# Redesigning a minibinder against glutaredoxin

The target is glutaredoxin from unclassified Euryarchaeota.

Target sequence: MFTDLLEQHQGNFLVFTGRFCGYCTAAKRLLTQKELPFVEVSFDENPADLRDEVVQATMHRTVPVIFDIRGEERIFIGGFDELSKYPING

Starting binder: NNLFKKKKKKVKKMLEKILKKLGVSESKADEVLDAVVEIVENMDKGEYDDEIAYYDAEDIAEELLGKELSEDELKEFAKDLKKAIKILAQ

Co-folded model of the target and the binder:
């Protein structure tokens, strides 16, 4: 499920979100403002197994959970703080 | 824990007053309290600033309150939410 999403959405940032998540809104607005392509995947609209898989893979328990998969390398960024400091050209 | 339960009771009373000010049924205080707890549980130990609080206020108003709030009402609600969140996060 998780690895399928990474494959399916290659070419984008991939943003996992949750309910009542102001940091998720901030992350999406930042990507939109920078005109960067992203796909949102809501944990609330998917089976609970998805969140368990993502937490197991990243050890990141809060939302958002953000990946840069625009290139061939699958880069785990972290949450909003990490995205705000992320070198877009790097 | 007993301290967290006391903080929830205090925050619920704050929310009842906030909802009354907004012209919303005080009976929604439990649902808003649950949303506030979810926000706190998703927080790292970082800062919860006014921008993030505004996004959460928008989400809560849209999903739980059943009333469109003006921009000024949302800013005031966000300030009140931030205070409630700080109480629970300590």

All structures and outcomes here are computed predictions, and none has been confirmed by experiment.

## Step 1: A35G

When A35G is introduced into the starting binder, our first baseline, predicted binding weakens. A35, in the binder's helix 2, rests against target F20, which glycine hardly reaches. Binder N42 also loses its hydrogen bond to the backbone of target V63, and binder E63 its salt bridge to target R19. Alanine's methyl group probably both covers the aromatic ring and steadies the helix, and A35 stays.

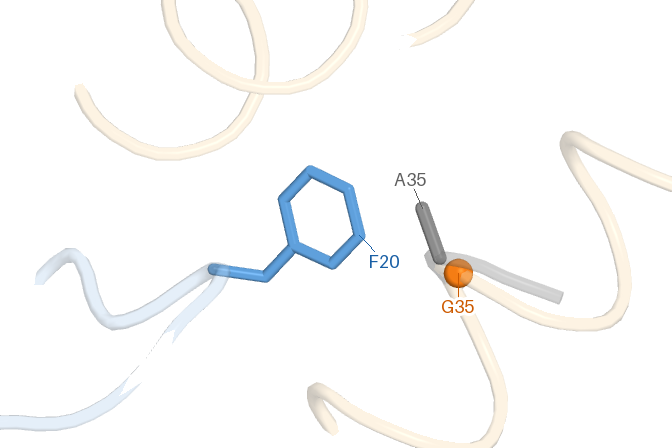
A35G beside target F20, with the old side chain gray, the new one orange and the target blue. Only one of the repeated predictions is pictured each time, with dashes for its possible hydrogen bonds; the text counts only contacts that most of the models share.

## Step 2: I39L

The binder bearing I39L is predicted to perform like the baseline. Either side chain meets target F20 from helix 2, suggesting that leucine supplies comparable nonpolar bulk, although binder N42 rearranges its contacts. The baseline keeps I39.

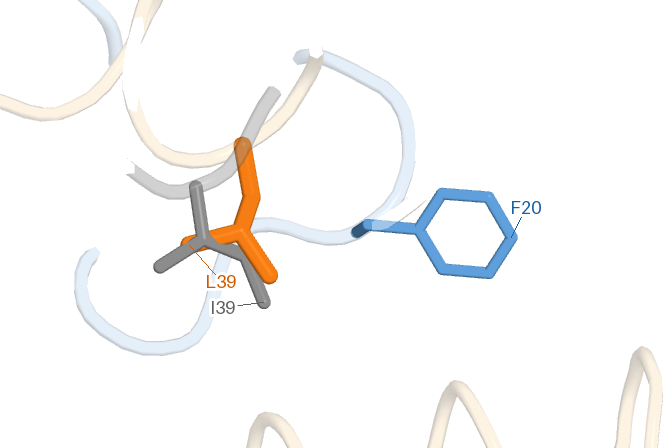
I39L beside target F20.

## Step 3: A35G+Y48F+Y55M

The predicted verdict on A35G+Y48F+Y55M is much worse binding. In the baseline, A35 meets target F20, loop residue Y48 grazes target Y23, and Y55 in helix 3 lies across the target's helical residues G22, T25, A26 and R29. The variant cannot be placed reliably on the target, so contacts cannot assign blame. It is discarded.

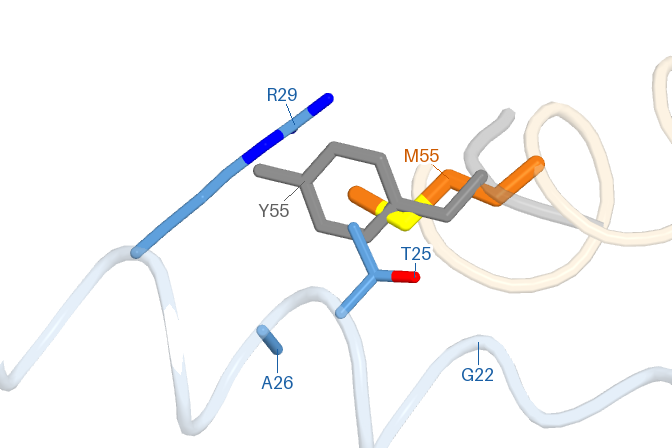
Y55M with target G22, T25, A26 and R29.

## Step 4: D44N+Y55F+E63Q

Computed against the baseline, D44N+Y55F+E63Q is strongly negative for binding. It removes the hydroxyl of binder Y55 and neutralizes two binder acids: D44, a loop residue brushing target T62, and E63, the helix 3 partner of target R19. No dependable complex emerges to separate these effects, and the baseline stands.

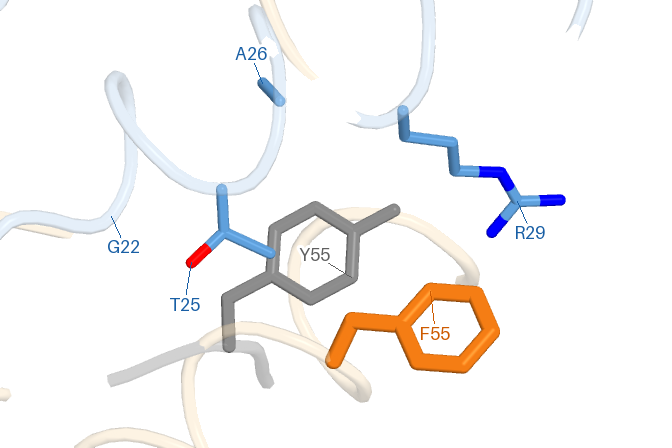
Y55F with target G22, T25, A26 and R29.

## Step 5: N42V+Y55G+D56Y

The N42V+Y55G+D56Y variant's predicted affinity falls sharply. Binder N42 in helix 2 and D56 in helix 3 ordinarily hydrogen-bond to the target backbone at V63 and G22, respectively. Both side chains are replaced, and binder Y55 loses its ring. Any of these changes could matter, but the variant's placement is uncertain. None is kept.

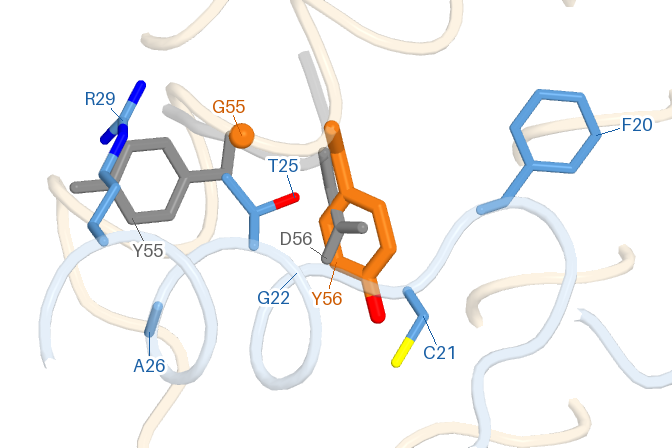
Y55G+D56Y with target F20, C21, G22, T25, A26 and R29.

## Step 6: G46K

Provided G46K is present, the binder's hold on the target is expected to tighten. The loop glycine has no lasting contact, whereas lysine lies against target Y23 and hydrogen-bonds to target T62. Lysine seems to suit this mixed surface, offering a hydrocarbon stem to the ring and an amino group to the polar partner. G46K joins the baseline.

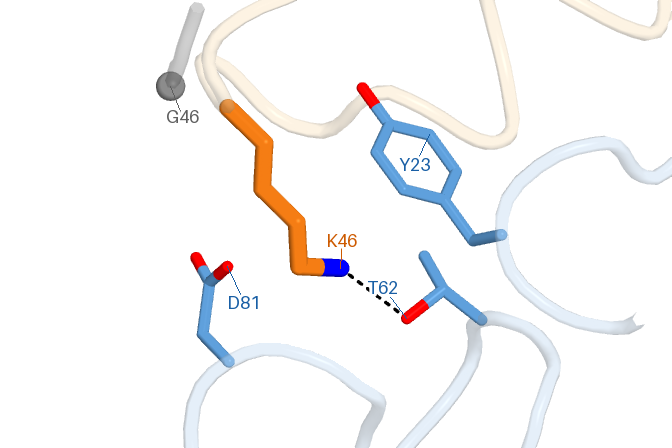
G46K with target Y23, T62 and D81.

## Step 7: D44P

When D44P is introduced into the baseline, modelled binding weakens. Binder D44 now sits against target T62, while proline meets target Y23 instead. Binder N42 also loses its packing with target T62 and V63. Proline's restricted backbone may reshape the loop unfavorably, and it is not retained.

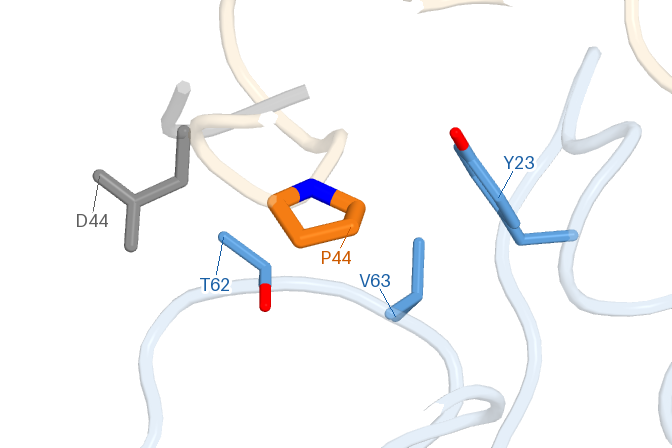
D44P with target Y23, T62 and V63.

## Step 8: E31K+E47P+I60V

The binder bearing E31K+E47P+I60V outperforms the baseline in the prediction. Binder position 31, in helix 2, has no stable target contact either way. Loop position 47 keeps its backbone hydrogen bond to target Y23, and position 60 in helix 3 still touches target F20, which binder E38 now reaches too. This step alone cannot divide the credit. All three replacements carry forward.

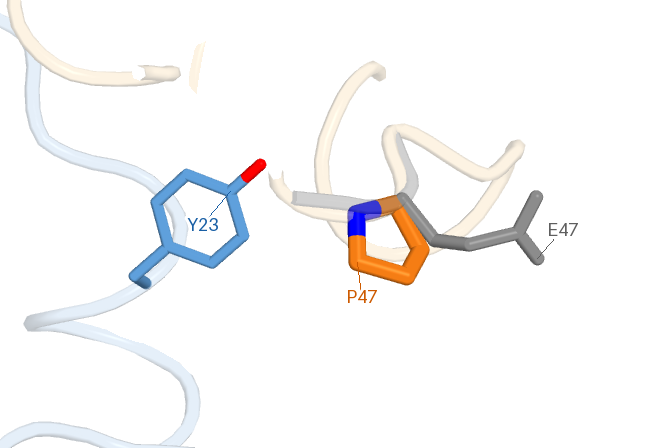
E47P beside target Y23.

## Step 9: V60I

For V60I, the predicted verdict is worse binding. Both residues contact target F20, but restoring isoleucine parts binder E38 from that ring and binder K46 from target Y23 and T62. This reversal isolates position 60 and shows that valine contributes in this background, perhaps because its smaller size lets the binder settle closer. V60 remains.

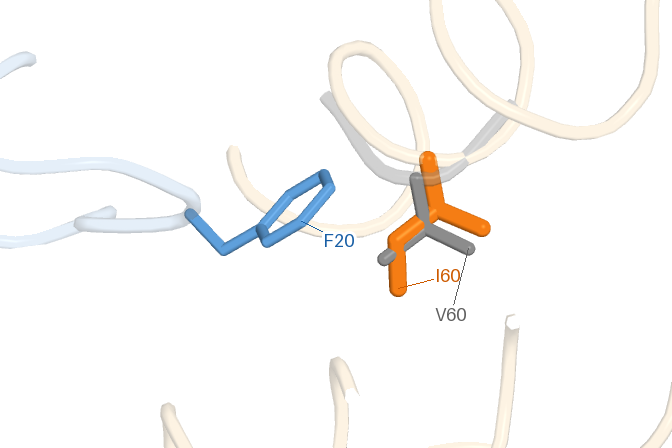
V60I beside target F20.

## Step 10: Y48D

Comparing Y48D with the baseline gives a strongly negative computed outcome. Binder Y48 only skims target Y23, and aspartate makes no persistent contact. Elsewhere, binder N42 loses its bond to the target V63 backbone, and binder E38 approaches the like-charged D44 of the target. The tyrosine may support the loop's shape, or the added charge may be unwelcome. Y48 stays.

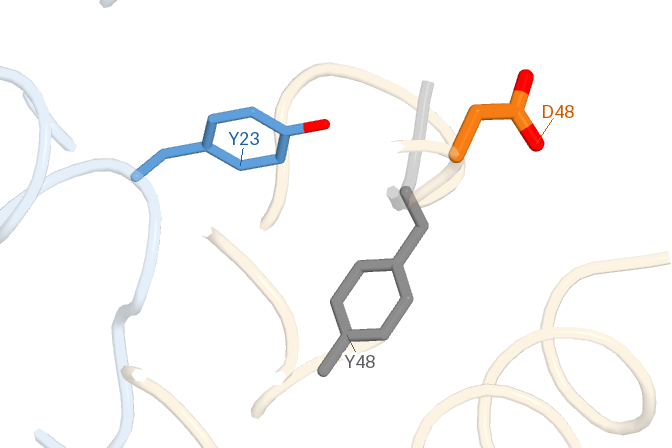
Y48D beside target Y23.

## Step 11: L64Y

The L64Y variant's modelled affinity drops steeply. L64, in helix 3, is among the binder's nonpolar residues around target F20. A larger ring with a polar tip may not fit there, though the predicted complex is too uncertain to show this. Leucine is retained.

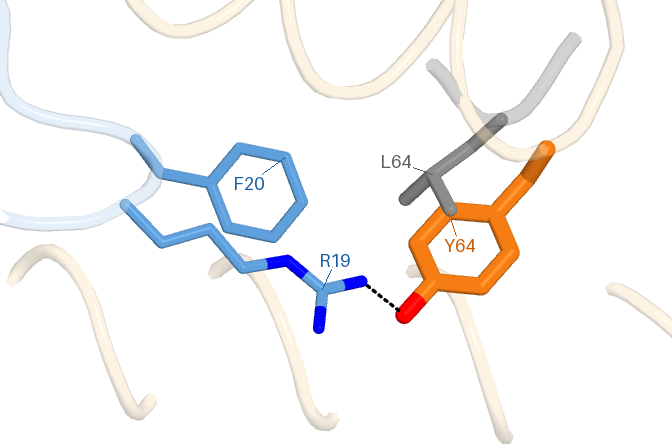
L64Y with target R19 and F20.

## Step 12: I39V

With I39V present, the binder's hold is expected to loosen greatly. Valine still touches target F20, but binder N42, K46 and D56 lose their respective hydrogen bonds to target V63, T62 and C21. Since leucine is tolerated in step 2, position 39 probably needs more bulk than valine offers to keep the binder aligned. I39 stays.

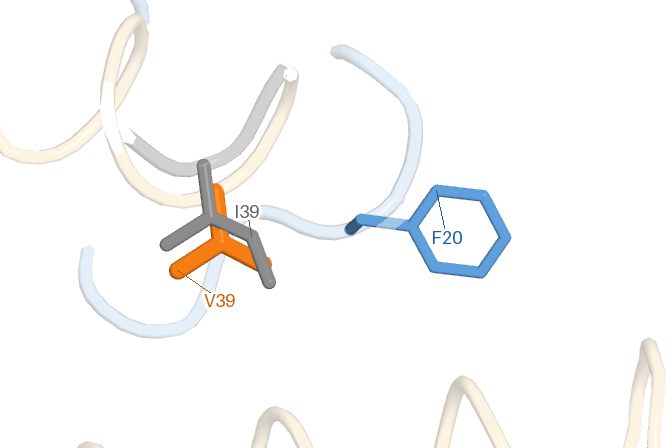
I39V beside target F20.

## Step 13: E63I

When E63I enters the baseline sequence, predicted binding is essentially unchanged. Isoleucine gives up the salt bridge to target R19 but preserves contact with target F20. The charge pair may therefore add little, or nonpolar contact may compensate for it. The replacement is not adopted.

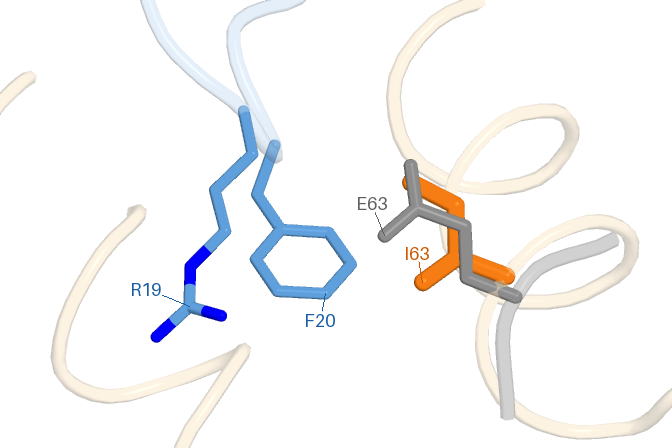
E63I with target R19 and F20.

## Step 14: Y48H+Y55W+E63D

The binder bearing Y48H+Y55W+E63D is predicted to fall far short of the baseline. H48 loses the light touch on target Y23. W55 still meets target T25, A26 and R29, but lacks tyrosine's contact with G22 and its current hydrogen bond to R29. The shorter D63 no longer pairs with target R19. No single culprit can be named, and all three are dropped.

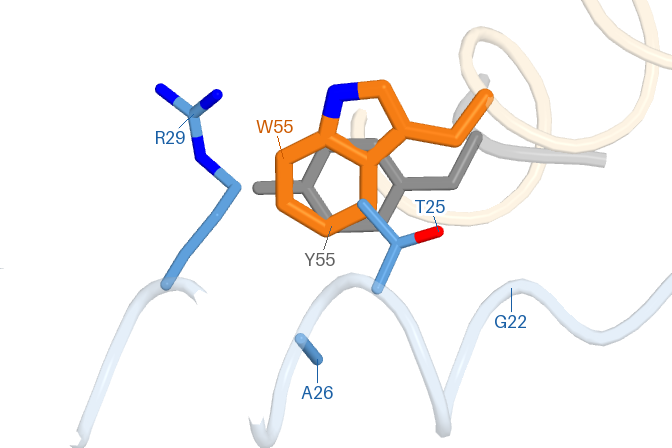
Y55W with target G22, T25, A26 and R29.

## Step 15: Y55N

The modelled verdict on Y55N is steady binding. Asparagine covers less of the target helix, touching G22 and T25, but keeps the hydrogen bond to target R29 and adds one to the G22 backbone. Polar bonding apparently makes up for the missing ring. The baseline keeps Y55.

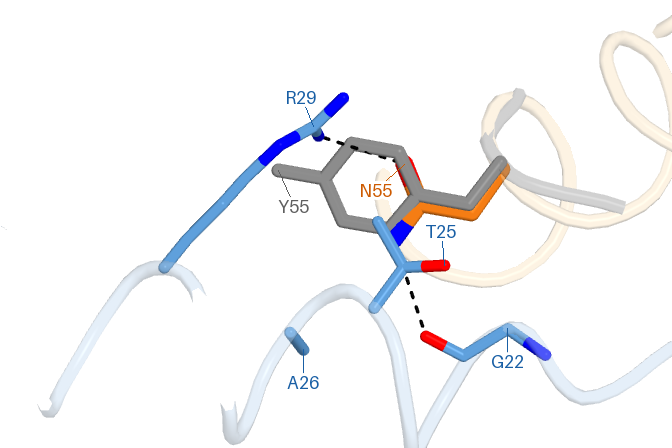
Y55N with target G22, T25, A26 and R29.

## Step 16: E41D

Computed against the baseline, E41D is positive for binding. E41, in the binder's helix 2, only brushes target T62. Aspartate engages target loop residue R61 through a salt bridge and a hydrogen bond from its own backbone. The charge is the same, so the shorter side chain probably places it better. E41D joins the baseline.

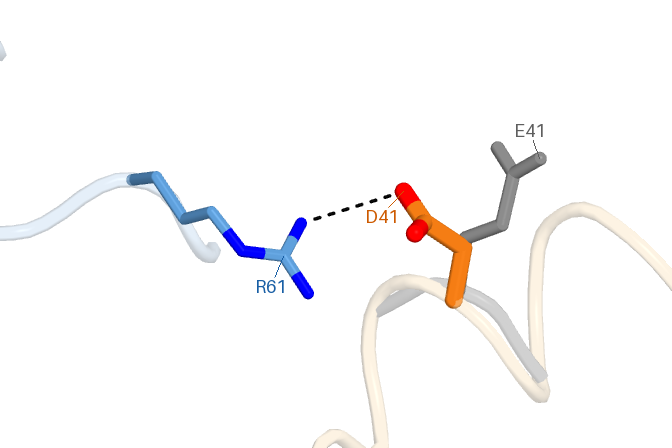
E41D beside target R61.

## Step 17: M43A

The M43A variant's predicted affinity decreases greatly. M43, in the binder's helix 2, has marginal contact with target Y23, and alanine has none that lasts. Binder D41 also loses its bonds to target R61, and binder N42 its bond to the target V63 backbone. Methionine may brace this stretch of the binder, and it is kept.

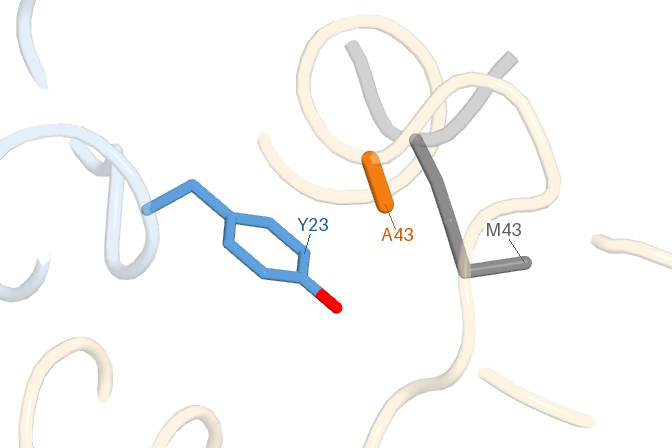
M43A beside target Y23.

## The resulting design

The best design carries E31K+E41D+G46K+E47P+I60V. Its interface is modelled with confidence, and it is predicted to bind far better than the starting binder.

Final sequence: NNLFKKKKKKVKKMLEKILKKLGVSESKADKVLDAVVEIVDNMDKKPYDDEIAYYDAEDVAEELLGKELSEDELKEFAKDLKKAIKILAQ

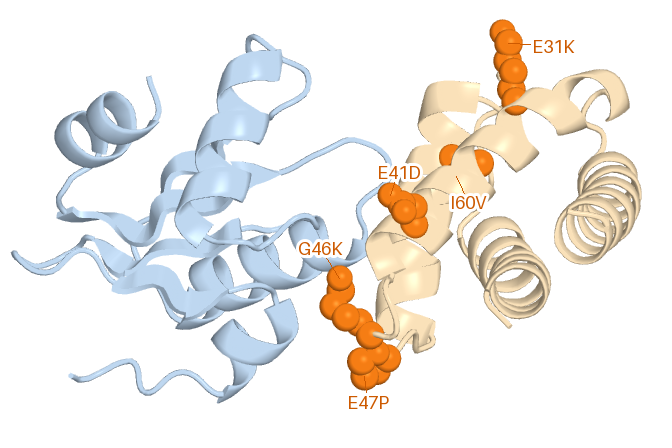
The whole final complex, with the target pale blue, the binder pale orange and side chains that differ from the start as orange spheres.

## What this target wants from a binder

Around target F20, the predictions favor nonpolar binder side chains of well-matched size: alanine at 35, isoleucine or leucine at 39, valine at 60 and leucine at 64. Position 63 accepts glutamate or isoleucine.

Along the target's R61, T62 and V63 loop, they favor polar partners. Binder D41 and D44 pair with R61, N42 bonds to the V63 backbone, and K46 spans T62 and the nearby target Y23.

On the target helix, the favored design places binder I52 against G22 and Y23, with hydrogen bonds from binder D56 to G22 and from the backbone of binder P47 to Y23. Position 55 accepts tyrosine or asparagine, both able to bond to target R29.

The predictions argue against shrinking binder positions 35 or 39, putting isoleucine at 60 or tyrosine at 64, and placing proline at 44. They also favor keeping M43 and Y48, whose slight contact with the target understates the predicted cost of M43A and Y48D.